Mutating a nanobody against a CpXC domain-containing protein

The target, a CpXC domain-containing protein from an Anaerolineae bacterium: MGGCRLCALWGAWPVPVVEAGTGLGNICPYPGERVMGISLSEPAEIYCSRGHSFVASLWRIVDAEERPDLRALILLGRLNVVRCPYCGAEEQVAVPFLYHDAAHQAVLLALPPGRLGEGEIRALADRLVEALLSAIPPQKRRPYLYNVQLAGSMAGLAGEIRSWGGLPLAGPA

The starting nanobody: QVQLQESGGGLVQAGGSLRLSCAASGSIFSINSMGWYRQAPGKQREFVAISYGAATEIAGSVKGRFTISRDNAKNTVYLQMNSLEPEDTAVYYCNVNDPLGDYWGQGTQVTVSA

A model of the two together, with the target as the first chain:
Amino acid sequence: MGGCRLCALWGAWPVPVVEAGTGLGNICPYPGERVMGISLSEPAEIYCSRGHSFVASLWRIVDAEERPDLRALILLGRLNVVRCPYCGAEEQVAVPFLYHDAAHQAVLLALPPGRLGEGEIRALADRLVEALLSAIPPQKRRPYLYNVQLAGSMAGLAGEIRSWGGLPLAGPA
Amino acid sequence: QVQLQESGGGLVQAGGSLRLSCAASGSIFSINSMGWYRQAPGKQREFVAISYGAATEIAGSVKGRFTISRDNAKNTVYLQMNSLEPEDTAVYYCNVNDPLGDYWGQGTQVTVSA
Repeated sequence: MGGCRLCALWGAWPVPVVEAGTGLGNICPYPGERVMGISLSEPAEIYCSRGHSFVASLWRIVDAEERPDLRALILLGRLNVVRCPYCGAEEQVAVPFLYHDAAHQAVLLALPPGRLGEGEIRALADRLVEALLSAIPPQKRRPYLYNVQLAGSMAGLAGEIRSWGGLPLAGPA
Repeated sequence: QVQLQESGGGLVQAGGSLRLSCAASGSIFSINSMGWYRQAPGKQREFVAISYGAATEIAGSVKGRFTISRDNAKNTVYLQMNSLEPEDTAVYYCNVNDPLGDYWGQGTQVTVSA
């Protein structure tokens, strides 16, 4: 096993050490991997600020129970930050994604900055919800999965998560 | 590049304790989170514990028995496992997430005999 990030990193790093005897340095096939079952990433071609191109995996569905580390990245405003393997530049790649939290019976859609029309938002939500549902057996699909809430930005999503009493706030202490 | 070295696994009787360690080296100052996952035979890998910033999170199935701590000076994360049960038998993997990606250790076997 290994996350899609590990496979991408192996593809960008010295190959001969990784390839010998380990199955191509353990190349993970793209695409779109549900490493944990529900959470979903997909490959994307990224151009860094210095013009290098590379492939990175971007999270499109984050399940809070499976990947509390990805929930933590959302709270820090750092989900889908990628790093160019050629020059080290960091970029946050703004893509729509769903946050699924069964404990709070919530499905929230986070959107990139900018202005999407209502029809575009609905189409994105429908497509991502369909992908989410495909990972949940029909007998376990509860009504909240069909009621996608719009969180707006990643900051808005983080605020909503914090409003549920999730992670402790850093105290003034 | 982040390189991970895990230690502390082994065989223990039910009710016993083990402490796992994972030391990260390389480009350490970019680490977003460090944590532990486990994979029992025939099962999917599952979350156990994570440390990020000053906060921690523990999976409900092991809350009260397992604790996670981090030594920032050594860039090392620890998993203290108490009151071990046969169901805790698994390969335990260290995970580090940073802007380059997810890094995973090779795993350390924990076996809890009845």

Residues are numbered sequentially along each chain, not by an antibody scheme. The nanobody's CDR1, CDR2 and framework meet a target helix around D69 and A72, while CDR3 reaches target R67 and the strand carrying R83. All structures and outcomes here are a model's predictions, plausible but never measured. Each step is compared with the working design, the best so far.

In CDR3, P99 lies against target R83 and E90 and shares a backbone hydrogen bond with R83. Would P to K at position 99 make a stronger or a weaker candidate? Weaker, the model suggests, and it cannot place the variant reliably. Lysine may loosen the loop while bringing positive charge near an arginine.

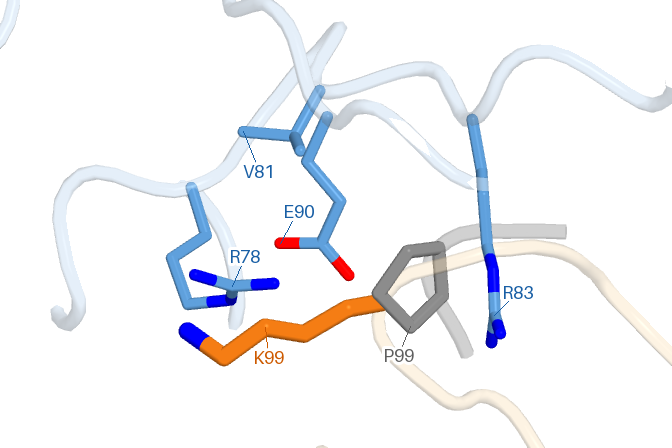
P to K at position 99, overlaid on the earlier pose near target R83 and E90, with the old side chain gray, the new one orange and target residues blue. Each close-up shows one of several predicted models, with close polar atoms joined by dashes; a bond that most other predictions lack is treated as absent in the text.

G101, also in CDR3, makes no lasting contact. Does G to D at position 101 reduce binding? No, predicted binding increases, and the mutation is kept. The aspartate hydrogen-bonds to target S57 and the pose shifts: binder L100 gains target F54 and a backbone hydrogen bond with S57, while binder F29 reaches target P85. CDR3 probably benefits from anchoring along this strand.

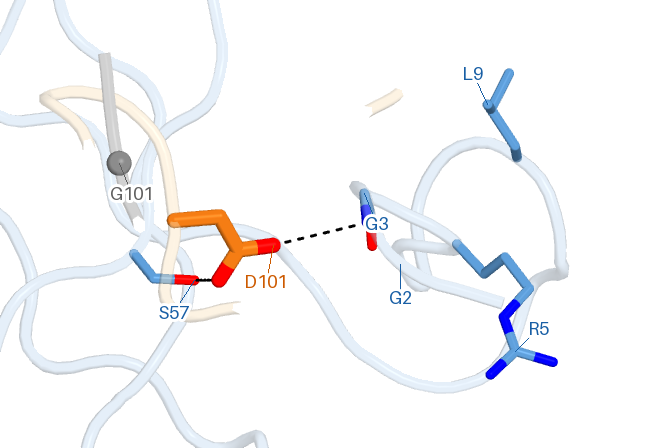
G to D at position 101, with target R5, L9 and S57.

F29 in CDR1 now rests against target R83 and P85. True or false: F to Y at position 29 would cost binding. True, the predicted loss is large, and no dependable pose emerges. The contacts do not explain why one added hydroxyl costs so much.

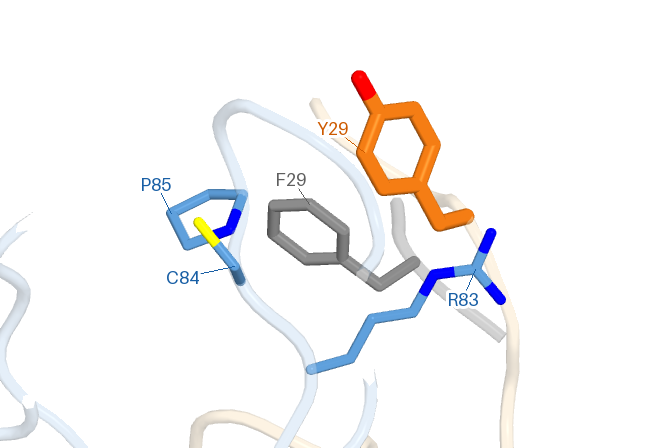
F to Y at position 29, with target R83, C84 and P85.

P99 now sits against target V82 and R83. Would P to V at position 99 compromise the binder's hold? Yes, likely severely, leaving the pose uncertain. Since uncharged valine also fares badly, the loop probably depends on proline's backbone-restraining ring.

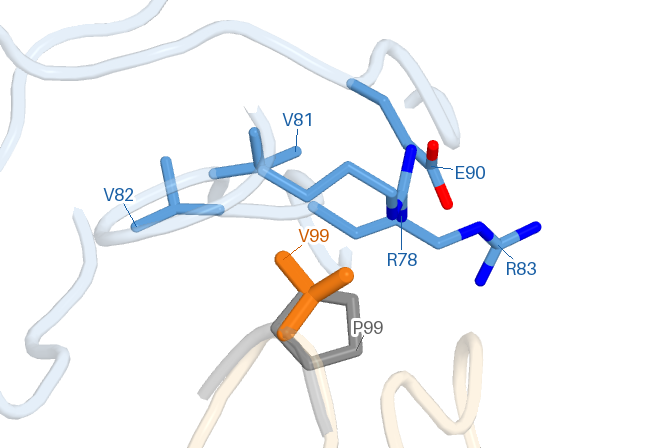
P to V at position 99, overlaid on the earlier pose near target V82 and R83.

In CDR2, Y52 leans on A72 and L76 of the target helix. Which way does Y to I at position 52 shift affinity? Sharply upward, in the prediction, and it joins the working design. Isoleucine contacts target D69, A72, L73 and L169. Binder S33 gains a hydrogen bond to D69 and binder R45 meets target V35, although the hydrogen bonds from binder N32 to R78 and binder Y37 to D69 disappear. Binder D102 also no longer sits near the like-charged D69. A compact hydrophobic side chain probably lets the helix settle better.

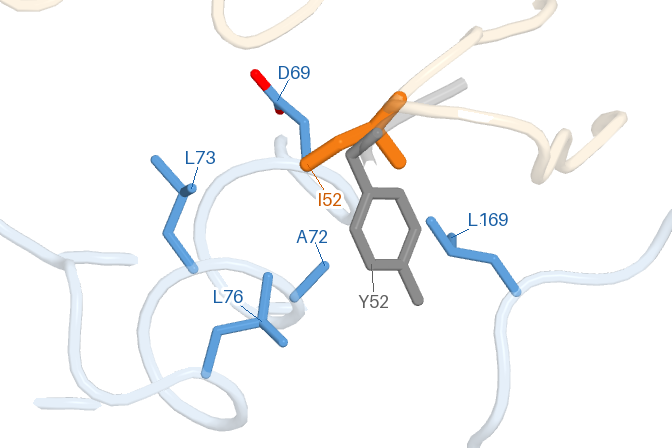
Y to I at position 52, with target D69, A72, L73, L76 and L169.

N32 in CDR1 touches target L73, while L100 covers target F54 and P85 and bonds through its backbone to S57. N to H at position 32 with L to D at position 100: good idea or bad idea? Bad idea; predicted binding drops steeply and the placement becomes unreliable. Aspartate plausibly suits that hydrophobic patch poorly, but either mutation could be responsible.

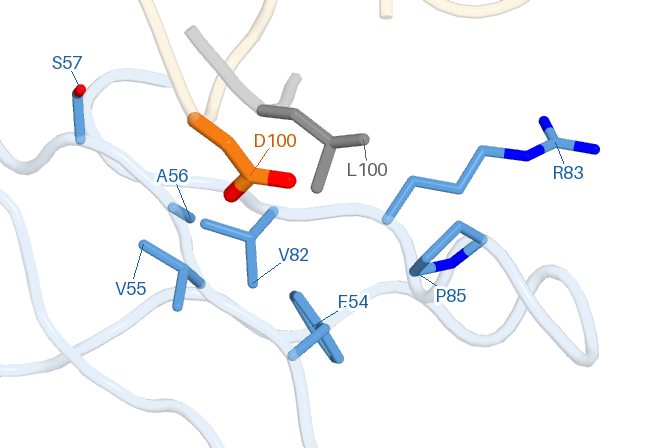
L to D at position 100, overlaid on the earlier pose near target F54, S57 and P85.

In the current working design, F29 touches target P85. Would F to Y at position 29 now make a stronger or a weaker candidate? Neither; it seems equivalent, and phenylalanine stays. Tyrosine reaches both R83 and P85. The same mutation was costly before position 52 changed, so its effect apparently depends on the surrounding design.

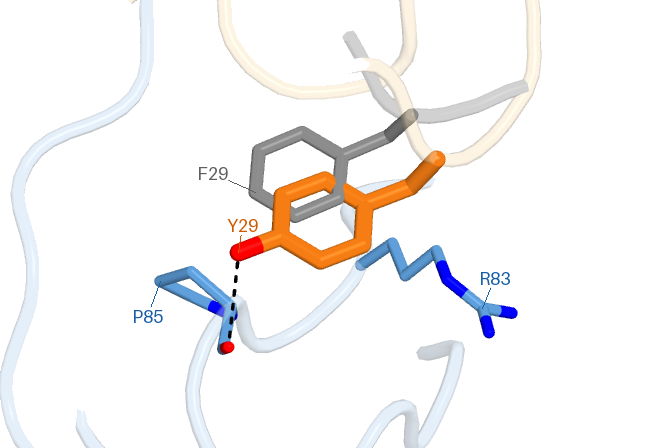
F to Y at position 29, with target R83 and P85.

D102 in CDR3 lies against target W59 and forms a salt bridge with target R67. Does D to E at position 102 reduce binding? Yes, heavily in the model, which finds no trustworthy pose. The charge is preserved, so the extra carbon probably spoils the fit.

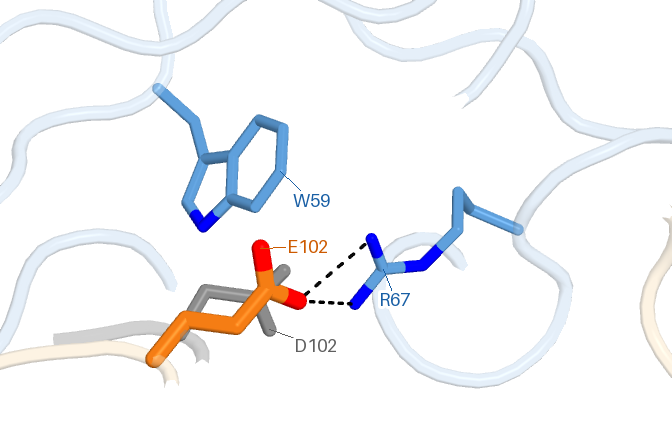
D to E at position 102, with target W59 and R67.

In CDR2, A55 grazes target L169 and A170, while E57 contacts target P68 and L169 and forms a salt bridge with R71. True or false: A to R at position 55 with E to F at position 57 would cost binding. True, a loss is predicted. The arginine only brushes target L76, the phenylalanine meets target A72, and binder R45 loses target V35. The missing salt bridge is a plausible cause, though the mutations are not separated.

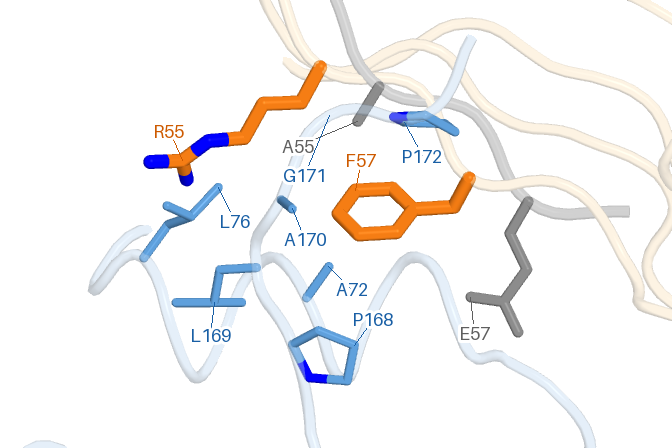
A to R at position 55 and E to F at position 57, with target A72, L76, L169 and A170.

D102 still holds target W59 and R67. Would D to G at position 102 compromise the hold? Yes, likely by a wide margin, and the pose is in doubt. Glycine removes both the charge and the side chain, so the contacts with R67 and W59 are presumably lost together.

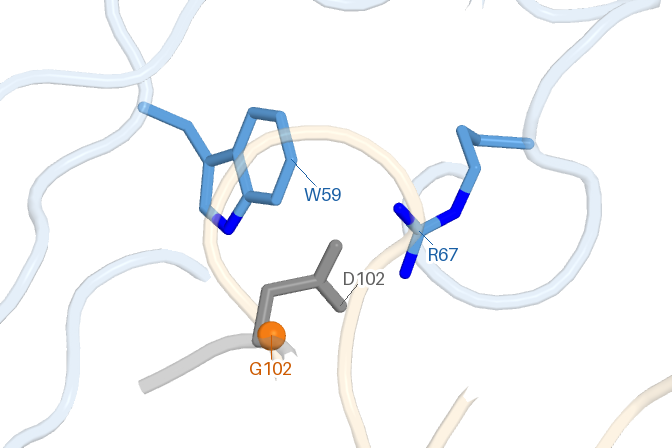
D to G at position 102, overlaid on the earlier pose near target W59 and R67.

I52 contacts target D69, A72, L73 and L169, while N97 in CDR3 only skims target W59, R67, D69, L70 and L73. Which way does I to V at position 52 with N to L at position 97 shift affinity? Upward, the model predicts, and both are carried forward. Valine keeps D69 and A72, and leucine settles against W59. Binder Y37 regains its hydrogen bond to D69, and binder I50 adds target P68. Leucine may suit the tryptophan better than polar asparagine does, but neither mutation can be credited alone.

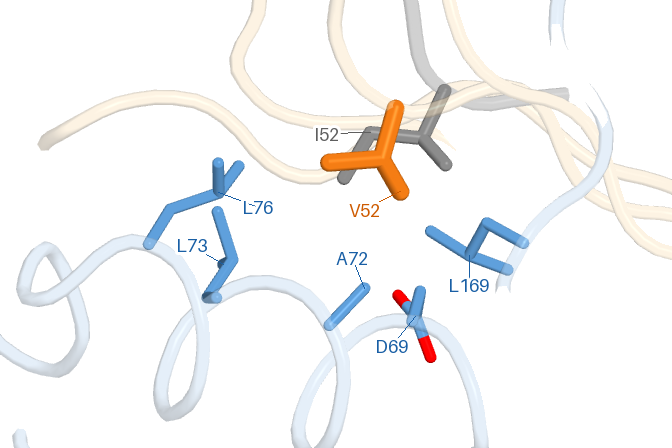
I to V at position 52, with target D69, A72, L73 and L169.

I50 in CDR2 sits against target P68 and D69. I to M at position 50: good idea or bad idea? Neither, really; predicted binding holds steady, and isoleucine stays. Methionine keeps D69 but loses P68, suggesting that this contact is dispensable.

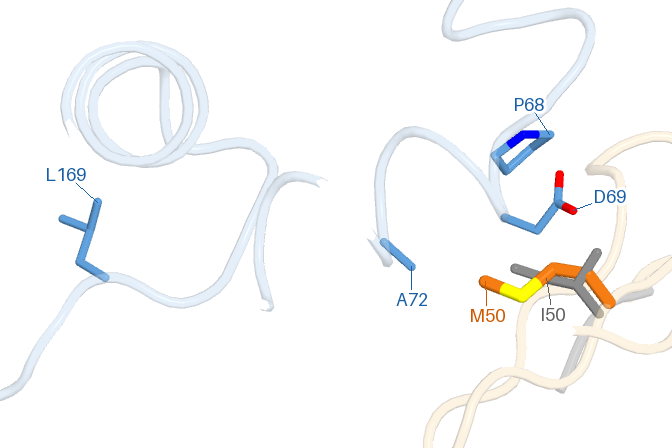
I to M at position 50, with target P68 and D69.

L100 still covers target F54 and P85, with its backbone bonded to S57. Would L to Y at position 100 make a stronger or a weaker candidate? Neither; it seems comparable, so leucine remains. Tyrosine keeps those contacts and adds target R83, including a hydrogen bond to its backbone, but binder F29 loses P85. The gain and loss may cancel.

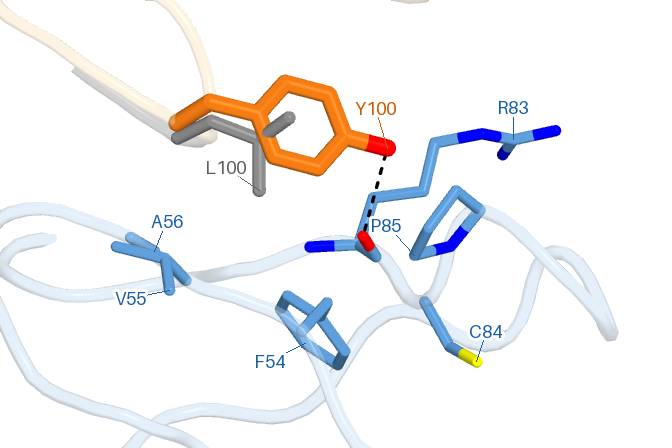
L to Y at position 100, with target F54, R83 and P85.

D102 remains beside target W59, paired with R67. Does Y in its place, D to Y at position 102, reduce binding? Yes, the predicted reduction is large, with no reliable placement. Tyrosine is bulky and uncharged. Taken with glutamate and glycine, it suggests that this spot needs both negative charge and a short reach.

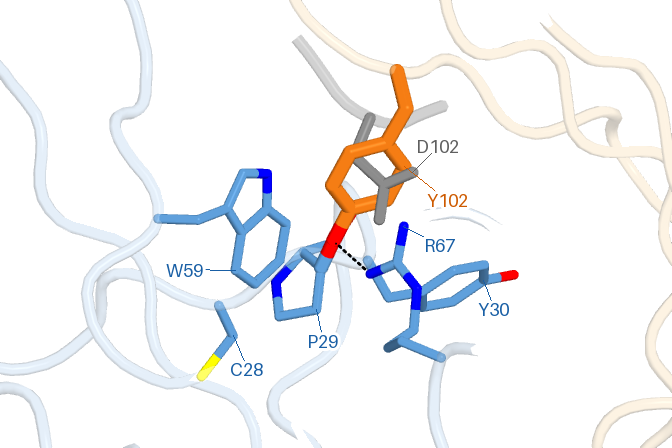
D to Y at position 102, with target Y30, W59 and R67.

L97 rests on target W59. True or false: L to K at position 97 would cost binding. True, the model predicts a heavy loss and cannot settle on a pose. Lysine probably puts positive charge into a partly hydrophobic spot close to target R67.

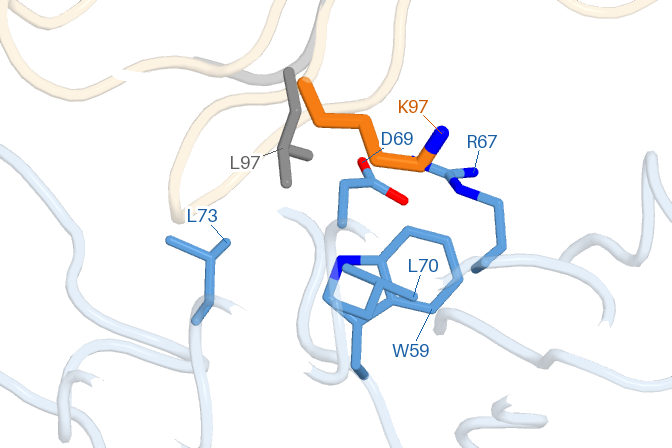
L to K at position 97, overlaid on the earlier pose near target W59, R67, L70 and L73.

I50 still touches target P68 and D69. Would I to V at position 50 compromise the hold? Unlikely; it probably stays about the same, and the working design is unchanged. Valine keeps D69 but misses P68, and binder Y37 loses its hydrogen bond to D69. This position seems tolerant of hydrophobic side chains of different sizes.

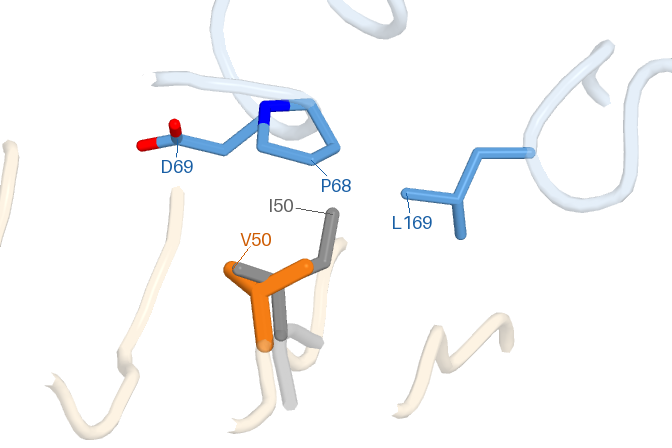
I to V at position 50, with target P68 and D69.

The best design carries Y to V at position 52, N to L at position 97 and G to D at position 101. It has a confidently modelled interface and is predicted to bind far better than the start.

Its sequence: QVQLQESGGGLVQAGGSLRLSCAASGSIFSINSMGWYRQAPGKQREFVAISVGAATEIAGSVKGRFTISRDNAKNTVYLQMNSLEPEDTAVYYCNVLDPLDDYWGQGTQVTVSA

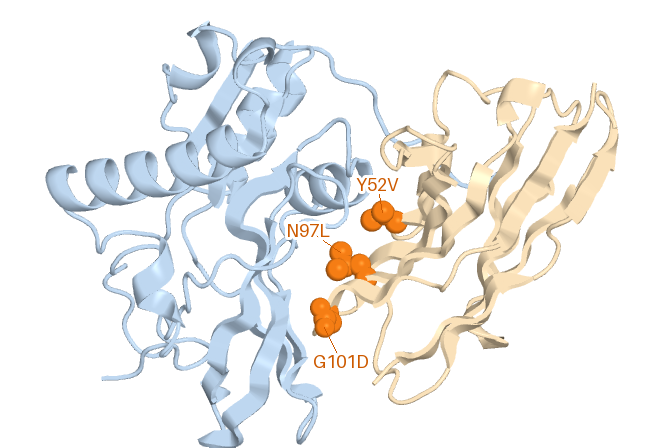
The final complex, with the target pale blue, the binder pale orange and side chains that differ from the start as orange spheres.

What does this target want from a binder? The predictions favor a CDR3 with leucine at 97 against target W59, proline at 99 beside target V82 and R83, leucine or tyrosine at 100 over target F54 and P85, and aspartates at 101 and 102 for target S57 and R67. Against the target helix, they favor compact valine or isoleucine at binder position 52, with isoleucine, methionine or valine all acceptable at 50. The final model also uses binder S33 and Y37 to hydrogen-bond to target D69, and binder E57 to pair with target R71.

The predictions argue against replacing P99 or D102, even with glutamate at 102, and against lysine at 97 or tyrosine at 52. Tyrosine at 29 is neutral at best. Histidine at 32 with aspartate at 100, and arginine at 55 with phenylalanine at 57, are disfavored as pairs, with their individual effects unknown.